# Substitutions in a minibinder against methylated-DNA--[protein]-cysteine S-methyltransferase

The target is methylated-DNA--[protein]-cysteine S-methyltransferase from Pseudomonadota.

Target sequence: MDQIVVKTPIGKIAVDYQDDFVMEVRQVADQVRALSKKDPFAVEIQKQLTAYFSGDLEEFNLPFLFKQGTDYQLRVWDQIRKISFGSTKTYGEIAKKIKSGPRAVGNACRRNQLLLLVPCHRVVSVAGLGGFMGDDTGKLVQRKQWLLDHEQVVDS

Starting binder sequence: QSVRGKEGKEVLRELVEEPGSPVTEEMIPFEELVDEVDDAAYMYEDGASEETVVKNLKMSYQLDDEKARNVAILAVRFLEKWFRRQREKQ

Backbone model:
């Protein structure tokens, strides 16, 4: 298992990879040192991350594997991967596609192993509706808000 | 489409604490149960049968059959109490 750590506008992102497959993408603490590698796959990962944050890339093209996940979680993540850059879907819309409930979709999003590659930030609550919606309480995660703003600015 | 928030949590807690509740906090911790009941209520409001709700709870939450059936029962009681409470506020 190899790793790079890339400084981005949303903080430091660690990417774990093995045999030219991305295995995990996660945000790490700002105190973690940036870490680069020279192998061609690590260079490509950093290139695509840089391009995404600069507005030059909308769709990642990196091989990946899910290390773990229930059949349900895999279905949720597959649906989320279909959401285009600059677009959003509600938890309810995803839930209807796979004949489940919006809470379970949200729970799967919280278990996402592949930040950005599975774009859970594009799954949003319906504002002003009940349940545990972040928008009603003003409790949107700063990262999620930044990513949505970034993608909408590029679209317009 | 669910509109329940903090008030929904209150209704659910009342139901769980009643004698004869199909789900106790020892069976399913309250914070887990909130999501399961909210999803079950969502599916019922969308016209799902009890068997469809039970099947989806087992799939989505990895519940055994007994727990999924008891959650499905609790979700019906939740909807009945929730709508009664909304009408009383009119």
């Amino acid at each position: 298992m190899d790793q790079i750590v890339v400084k981005t506008p949303i903080g430091k992102i660690a990417v774990d990879y093995q045999d030219d497959f991305v295995m995990e993408v996660r945000q790490v603490a700002d105190q973690v040192r940036a870490l680069s590698k020279k192998d061609p796959f690590a260079v490509e990962i950093q290139k695509q991350l840089t391009a995404y944050f600069s507005g030059d890339l909308e769709e990642f093209n990196l091989p990946f594997l899910f290390k773990q996940g229930t059949d349900y979680q895999l279905r949720v993540w597959d649906q989320i991967r279909k959401i285009s850059f600059g677009s959003t879907k509600t938890y309810g819309e995803i839930a209807k596609k796979i004949k489940s409930g919006p809470r379970a979709v949200g729970n799967a999003c919280r278990r996402n192993q592949l930040l950005l590659l599975v774009p859970c930030h594009r799954v949003v609550s319906v504002a002003g509706l009940g349940g545990f919606m972040g928008d009603d309480t003003g409790k949107l995660v700063q990262r999620k808000q930044w990513l949505l703003d970034h993608e909408q600015v590029v679209d317009s | 489409q669910s509109v329940r928030g903090k008030e929904g949590k209150e209704v659910l807690r009342e139901l769980v604490e009643e004698p004869g509740s199909p789900v106790t906090e020892e069976m399913i911790p309250f914070e887990e149960l909130v999501d399961e009941v909210d999803d079950a209520a969502y599916m019922y409001e969308d016209g799902a049968s009890e068997e469809t709700v039970v099947k989806n709870l087992k799939m989505s939450y990895q519940l055994d059959d007994e727990k999924a059936r008891n959650v499905a029962i609790l979700a019906v009681r939740f909807l009945e109490k929730w709508f009664r409470r909304q009408r009383e506020k009119q």

All structures and outcomes are computed rather than measured, with each effect taken from how a structure prediction model scores one interface against another.

## Gln62Glu

Q: Gln62, in a binder loop, only grazes the target's Thr70. What happens when Gln62Glu gives it a negative charge?

A: The candidate is about level with the starting design by the score, so the baseline stays. Glu62 grazes Thr70 too, and so marginal a contact probably makes little distinction between an amide and an acid.

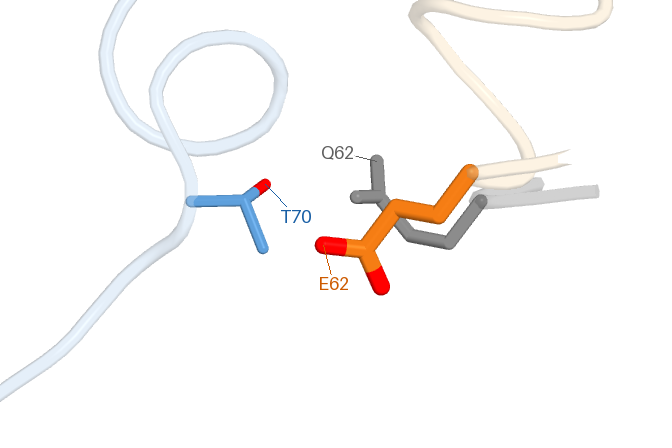
Gln62Glu, with the old side chain in gray, the new one in orange and the target's Thr70 in blue. In every panel, a dashed line is a polar contact in that particular model; a bond that most other predictions lack is treated as absent in the text.

## Tyr42Phe

Q: Tyr42, on binder helix 2, rests against the target's Pro102. How does removing its hydroxyl with Tyr42Phe affect the design?

A: The substitution is predicted to boost binding greatly, and it enters the baseline. Phe42 keeps Pro102 and adds the target's Gly92, Ala95 and Lys96. This largely nonpolar patch probably suits a ring with no hydroxyl to pull out of water.

Elsewhere, binder Asp46 now meets target Lys96, binder Arg4 presses against the like-charged target Arg103, and binder Met59 leaves target Tyr72.

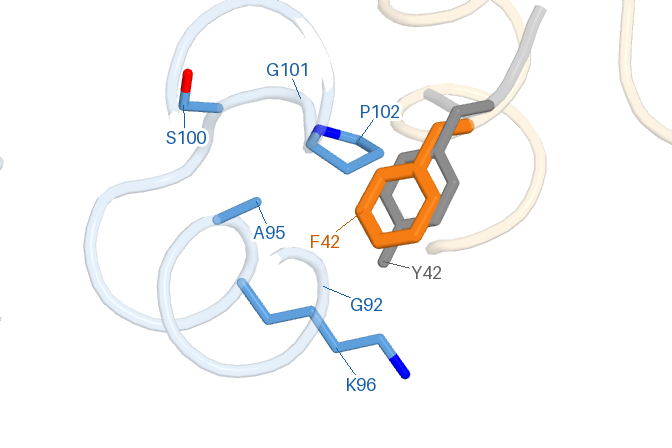
Tyr42Phe among target residues including Gly92, Ala95, Lys96 and Pro102.

## Arg4Val

Q: The binder's loop residue Arg4 lies against the target's Arg103, bringing positive charges together. What follows from Arg4Val?

A: Predicted binding is essentially unchanged, and Arg4 stays. Val4 brushes the target's Gly131 and Phe132, while binder Lys9, Leu12 and Val34 gain contact with target Met133. Relief of repulsion may be offset by lost packing, or this loop may simply matter little.

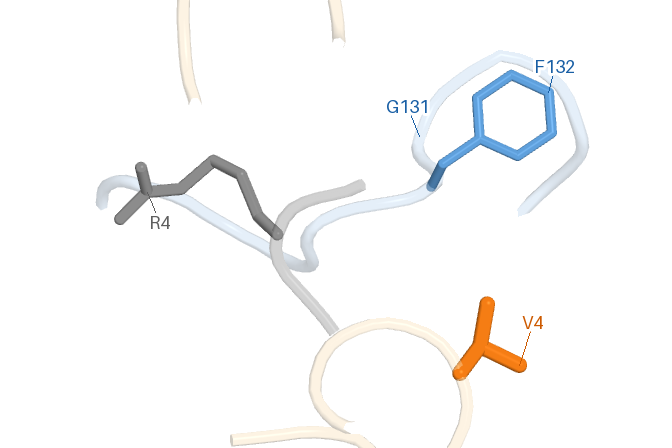
Arg4Val near the target's Gly131 and Phe132, with the old binder laid onto the new pose.

## Asp46Tyr

Q: Asp46, on binder helix 2, sits against the target's Lys96 and forms a salt bridge with it. How does the aromatic substitution Asp46Tyr fare?

A: This candidate is expected to be a much weaker binder and is dropped. The model cannot place it reliably, so its contacts are unknown. Tyrosine cannot supply the charge that pairs with Lys96, and its bulk may also crowd the patch occupied by binder Phe42.

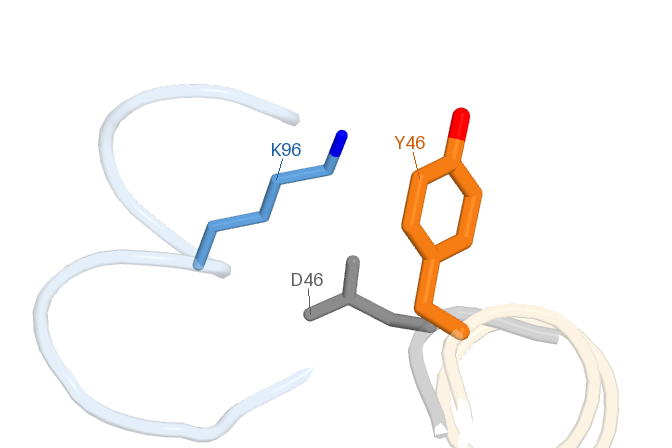
Asp46Tyr beside the target's Lys96, with the candidate laid onto the baseline's pose.

## Asn56Phe

Q: On binder helix 3, Asn56 hydrogen-bonds to the backbone of the target's Lys99, and both touches and hydrogen-bonds to target Ser100. What does Asn56Phe do?

A: The calculation strongly disfavors it, and Asn56 remains. No dependable arrangement of the complex emerges. A phenyl ring can make neither hydrogen bond and is probably too large for the space beside this target loop.

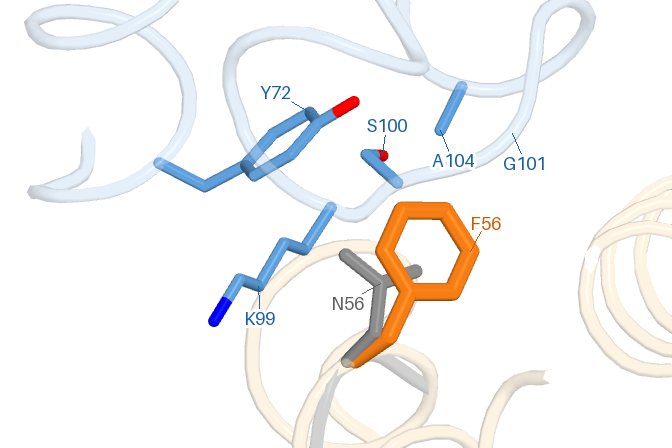
Asn56Phe laid onto the baseline's pose, with target residues including Tyr72, Lys99 and Ser100.

## Ser60Trp

Q: Ser60, on binder helix 3, lies against the target's Tyr72. What comes of placing a large aromatic side chain there with Ser60Trp?

A: The candidate is far inferior by the score and is set aside. Its placement on the target is uncertain. Although aromatic rings can stack, tryptophan likely needs more room than serine leaves between the binder's helix and Tyr72.

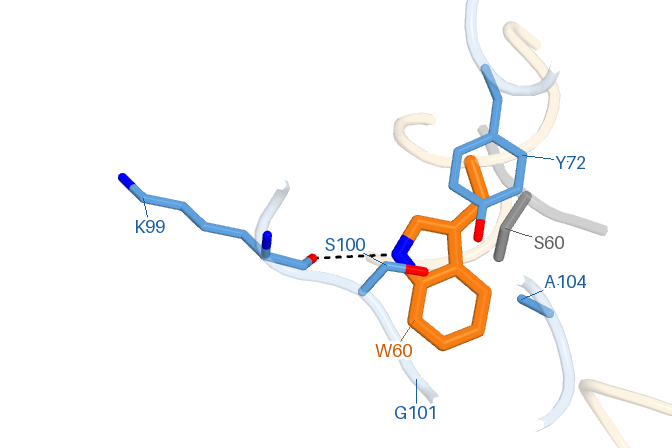
Ser60Trp with target residues including Tyr72, Ser100 and Ala104.

## Ser60Lys

Q: Ser60Lys replaces the same binder serine, next to target Tyr72, with a flexible, positively charged chain. How does this compare with the baseline?

A: It is expected to reduce affinity sharply, so the baseline holds. Again, the modelled complex is too uncertain to read for contacts. Length may be the problem, and the charge could add to it on a target face bearing Arg75, Lys99 and Arg103.

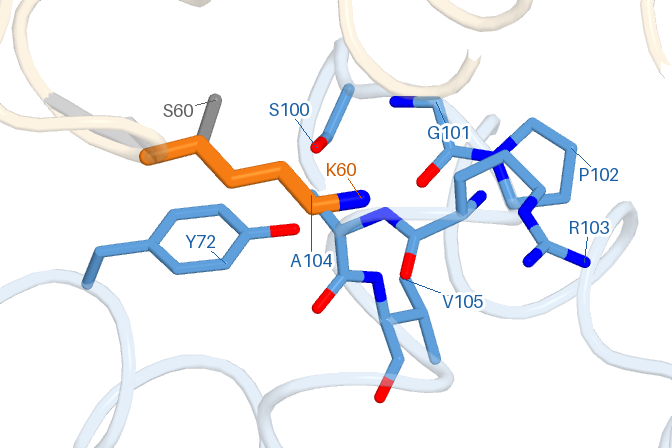
Ser60Lys laid onto the baseline's pose, with the target's Tyr72 and Ser100 through Val105.

## Phe42Gln

Q: Phe42, on binder helix 2, contacts the target's Gly92, Ala95, Lys96 and Pro102. What is the effect of exchanging its ring for an amide with Phe42Gln?

A: Binding is predicted to diminish greatly, and Phe42 is retained. The model finds no convincing way to seat the candidate. Taken together, tyrosine, phenylalanine and glutamine suggest that this patch prefers a broad hydrophobic surface without a polar tip.

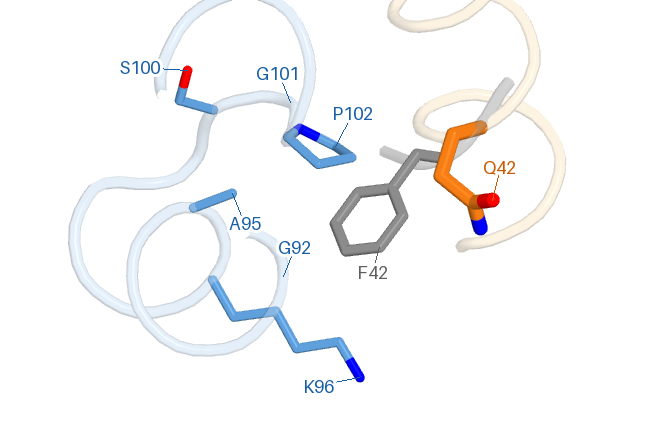
Phe42Gln with target residues including Gly92, Ala95, Lys96 and Pro102.

## Met59Glu

Q: In the baseline, Met59 on binder helix 3 leans on the target's Arg75. How does the design respond to Met59Glu?

A: The substitution is expected to enhance affinity and joins Tyr42Phe in the baseline. Glu59 forms a salt bridge with Arg75, probably a better match for that charge than neutral methionine offers. Binder Arg4 also loses its like-charge contact with target Arg103, which may contribute.

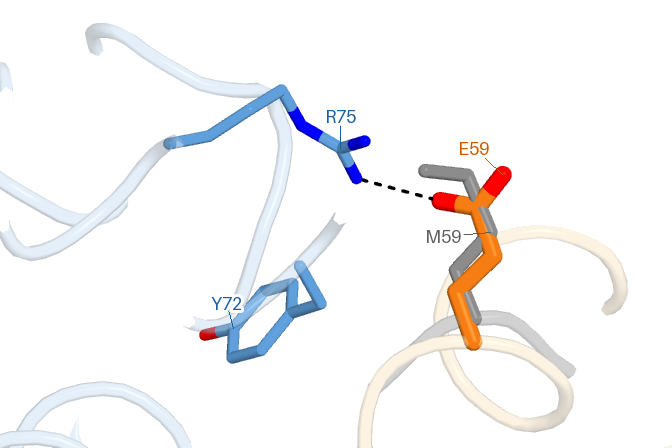
Met59Glu beside the target's Tyr72 and Arg75.

## Ser60Gly

Q: Binder Ser60 still rests on the target's Tyr72. What if Ser60Gly removes its side chain altogether?

A: The result is inferior by the score and is not carried forward. Gly60 only skims the target's Tyr72 and Ala104. Binder Glu59 gains contact with Tyr72, but binder Asn56 loses its packing and hydrogen bond with target Ser100. Glycine probably leaves a gap and may also loosen helix 3.

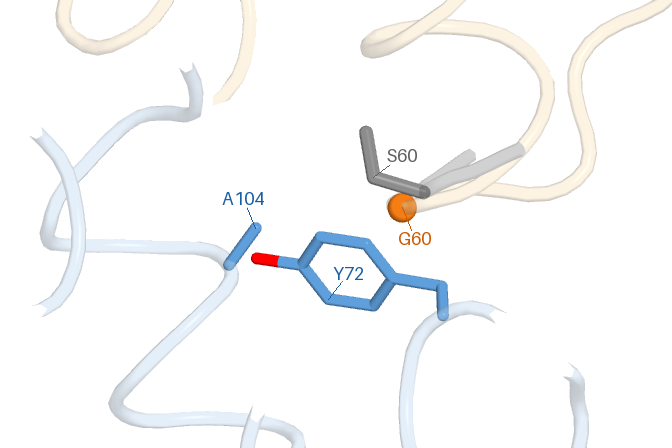
Ser60Gly with the target's Tyr72 and Ala104.

## Ser60Ala

Q: Ser60Ala puts a methyl group where the binder's serine meets target Tyr72. Where does this candidate stand?

A: It is favored by the calculation and becomes the baseline, alongside Phe42 and Glu59. Ala60 preserves the packing against Tyr72. Alanine favors helices and may fill a tight space without burying a hydroxyl, which fits the results for tryptophan, lysine and glycine.

The contacts alone do not explain the gain: binder Asp35 loses its salt bridge to target Arg103, binder Phe42 leaves target Ala95, and binder Asn56 loses its hydrogen bond to the backbone of target Lys99.

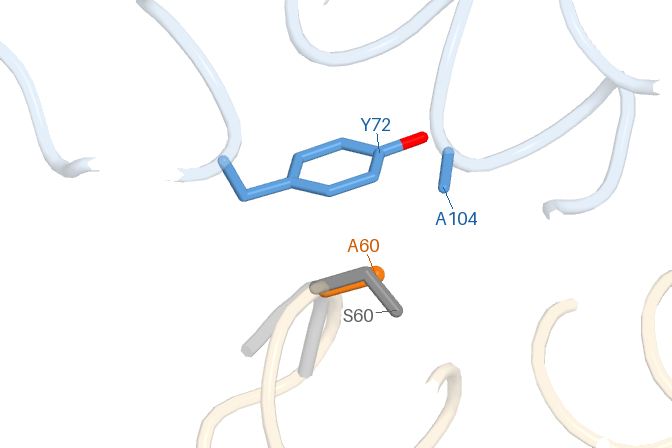
Ser60Ala with the target's Tyr72 and Ala104.

## Val34Thr

Q: Val34, on binder helix 2, touches the target's Phe132. What happens with Val34Thr, which keeps the branched shape but introduces a hydroxyl?

A: The calculation has no clear preference, so Val34 stays. Thr34 makes no consistent contact with the target, suggesting that valine's packing on Phe132 contributes little.

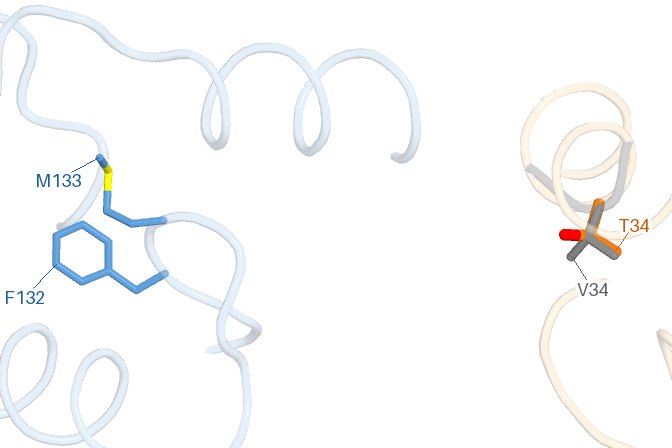
Val34Thr near the target's Phe132 and Met133.

## Ser2Leu

Q: Ser2, in the binder's N-terminal loop, has no lasting contact with the target. What does the larger, hydrophobic side chain of Ser2Leu bring?

A: Affinity is expected to stay about the same, and the baseline is kept. Leu2 finds no regular partner either, probably because it lies too far from the target's surface.

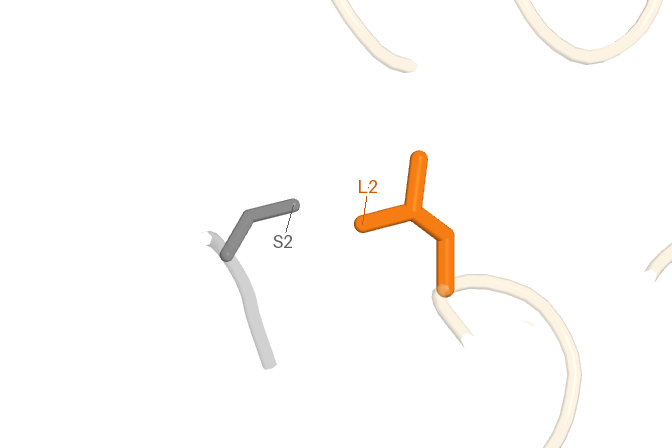
Ser2Leu, with the old binder laid onto the new pose and no target residue close enough to draw.

## Lys9Met

Q: Lys9, on binder helix 1, lies against the target's Phe132. How does Lys9Met, with its long uncharged chain, compare?

A: The two designs are roughly equal by the score, and Lys9 remains. Met9 has no persistent target contact, while binder Ser2 gains a hydrogen bond to target Arg103. These changes may cancel, or both may be minor.

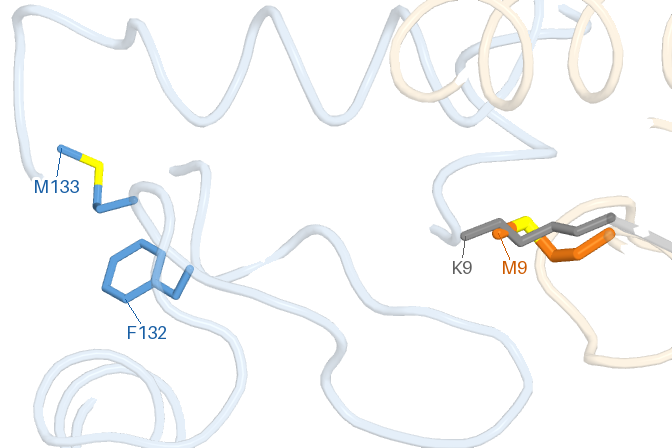
Lys9Met near the target's Phe132 and Met133.

## Glu59Ile

Q: Glu59, on binder helix 3, forms a salt bridge with the target's Arg75. What results from the branched, nonpolar substitution Glu59Ile?

A: A weaker binder is expected, so Glu59 is kept. Ile59 settles against target Tyr72, but the salt bridge is gone. As with methionine, nonpolar contact seems to be worth less here than pairing with the charge of Arg75.

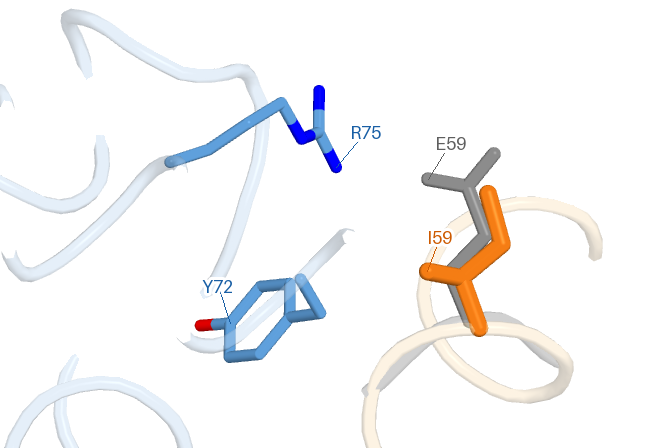
Glu59Ile beside the target's Tyr72 and Arg75.

## Tyr42Phe, Met59Glu and Ser60Ala together

The best design overall carries these three substitutions. It is far superior to the starting design by the score, and its interface is predicted with confidence.

Final binder sequence: QSVRGKEGKEVLRELVEEPGSPVTEEMIPFEELVDEVDDAAFMYEDGASEETVVKNLKEAYQLDDEKARNVAILAVRFLEKWFRRQREKQ

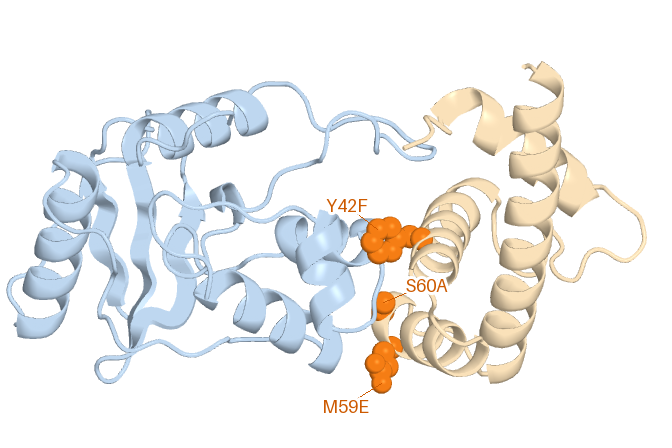
The whole final complex, with the target in pale blue, the binder in pale orange and the side chains from Tyr42Phe, Met59Glu and Ser60Ala as orange spheres.

## What this target wants from a binder

The predictions favor an interface carried by binder helices 2 and 3, with closely fitted nonpolar side chains. Position 42 does best with phenylalanine against the target's Gly92, Lys96 and Pro102. Position 60 does best with a small alanine against target Tyr72.

Around these, they favor acidic side chains facing the target's basic ones: binder Asp46 with Lys96, and binder Glu59 with Arg75. Position 56 appears to need a compact hydrogen-bonding residue such as asparagine beside target Ser100. Binder Asp35, Asp38, Asp39 and Tyr61 engage the target around Arg103 and Ala104 in both the starting and final designs, though no substitution tests them.

The calculations argue against a polar group at binder position 42, against aromatic replacements at 46 or 56, against nonpolar chains at 59, and against either long side chains or glycine at 60. The substitutions tried at positions 2, 4, 9, 34 and 62 make little predicted difference.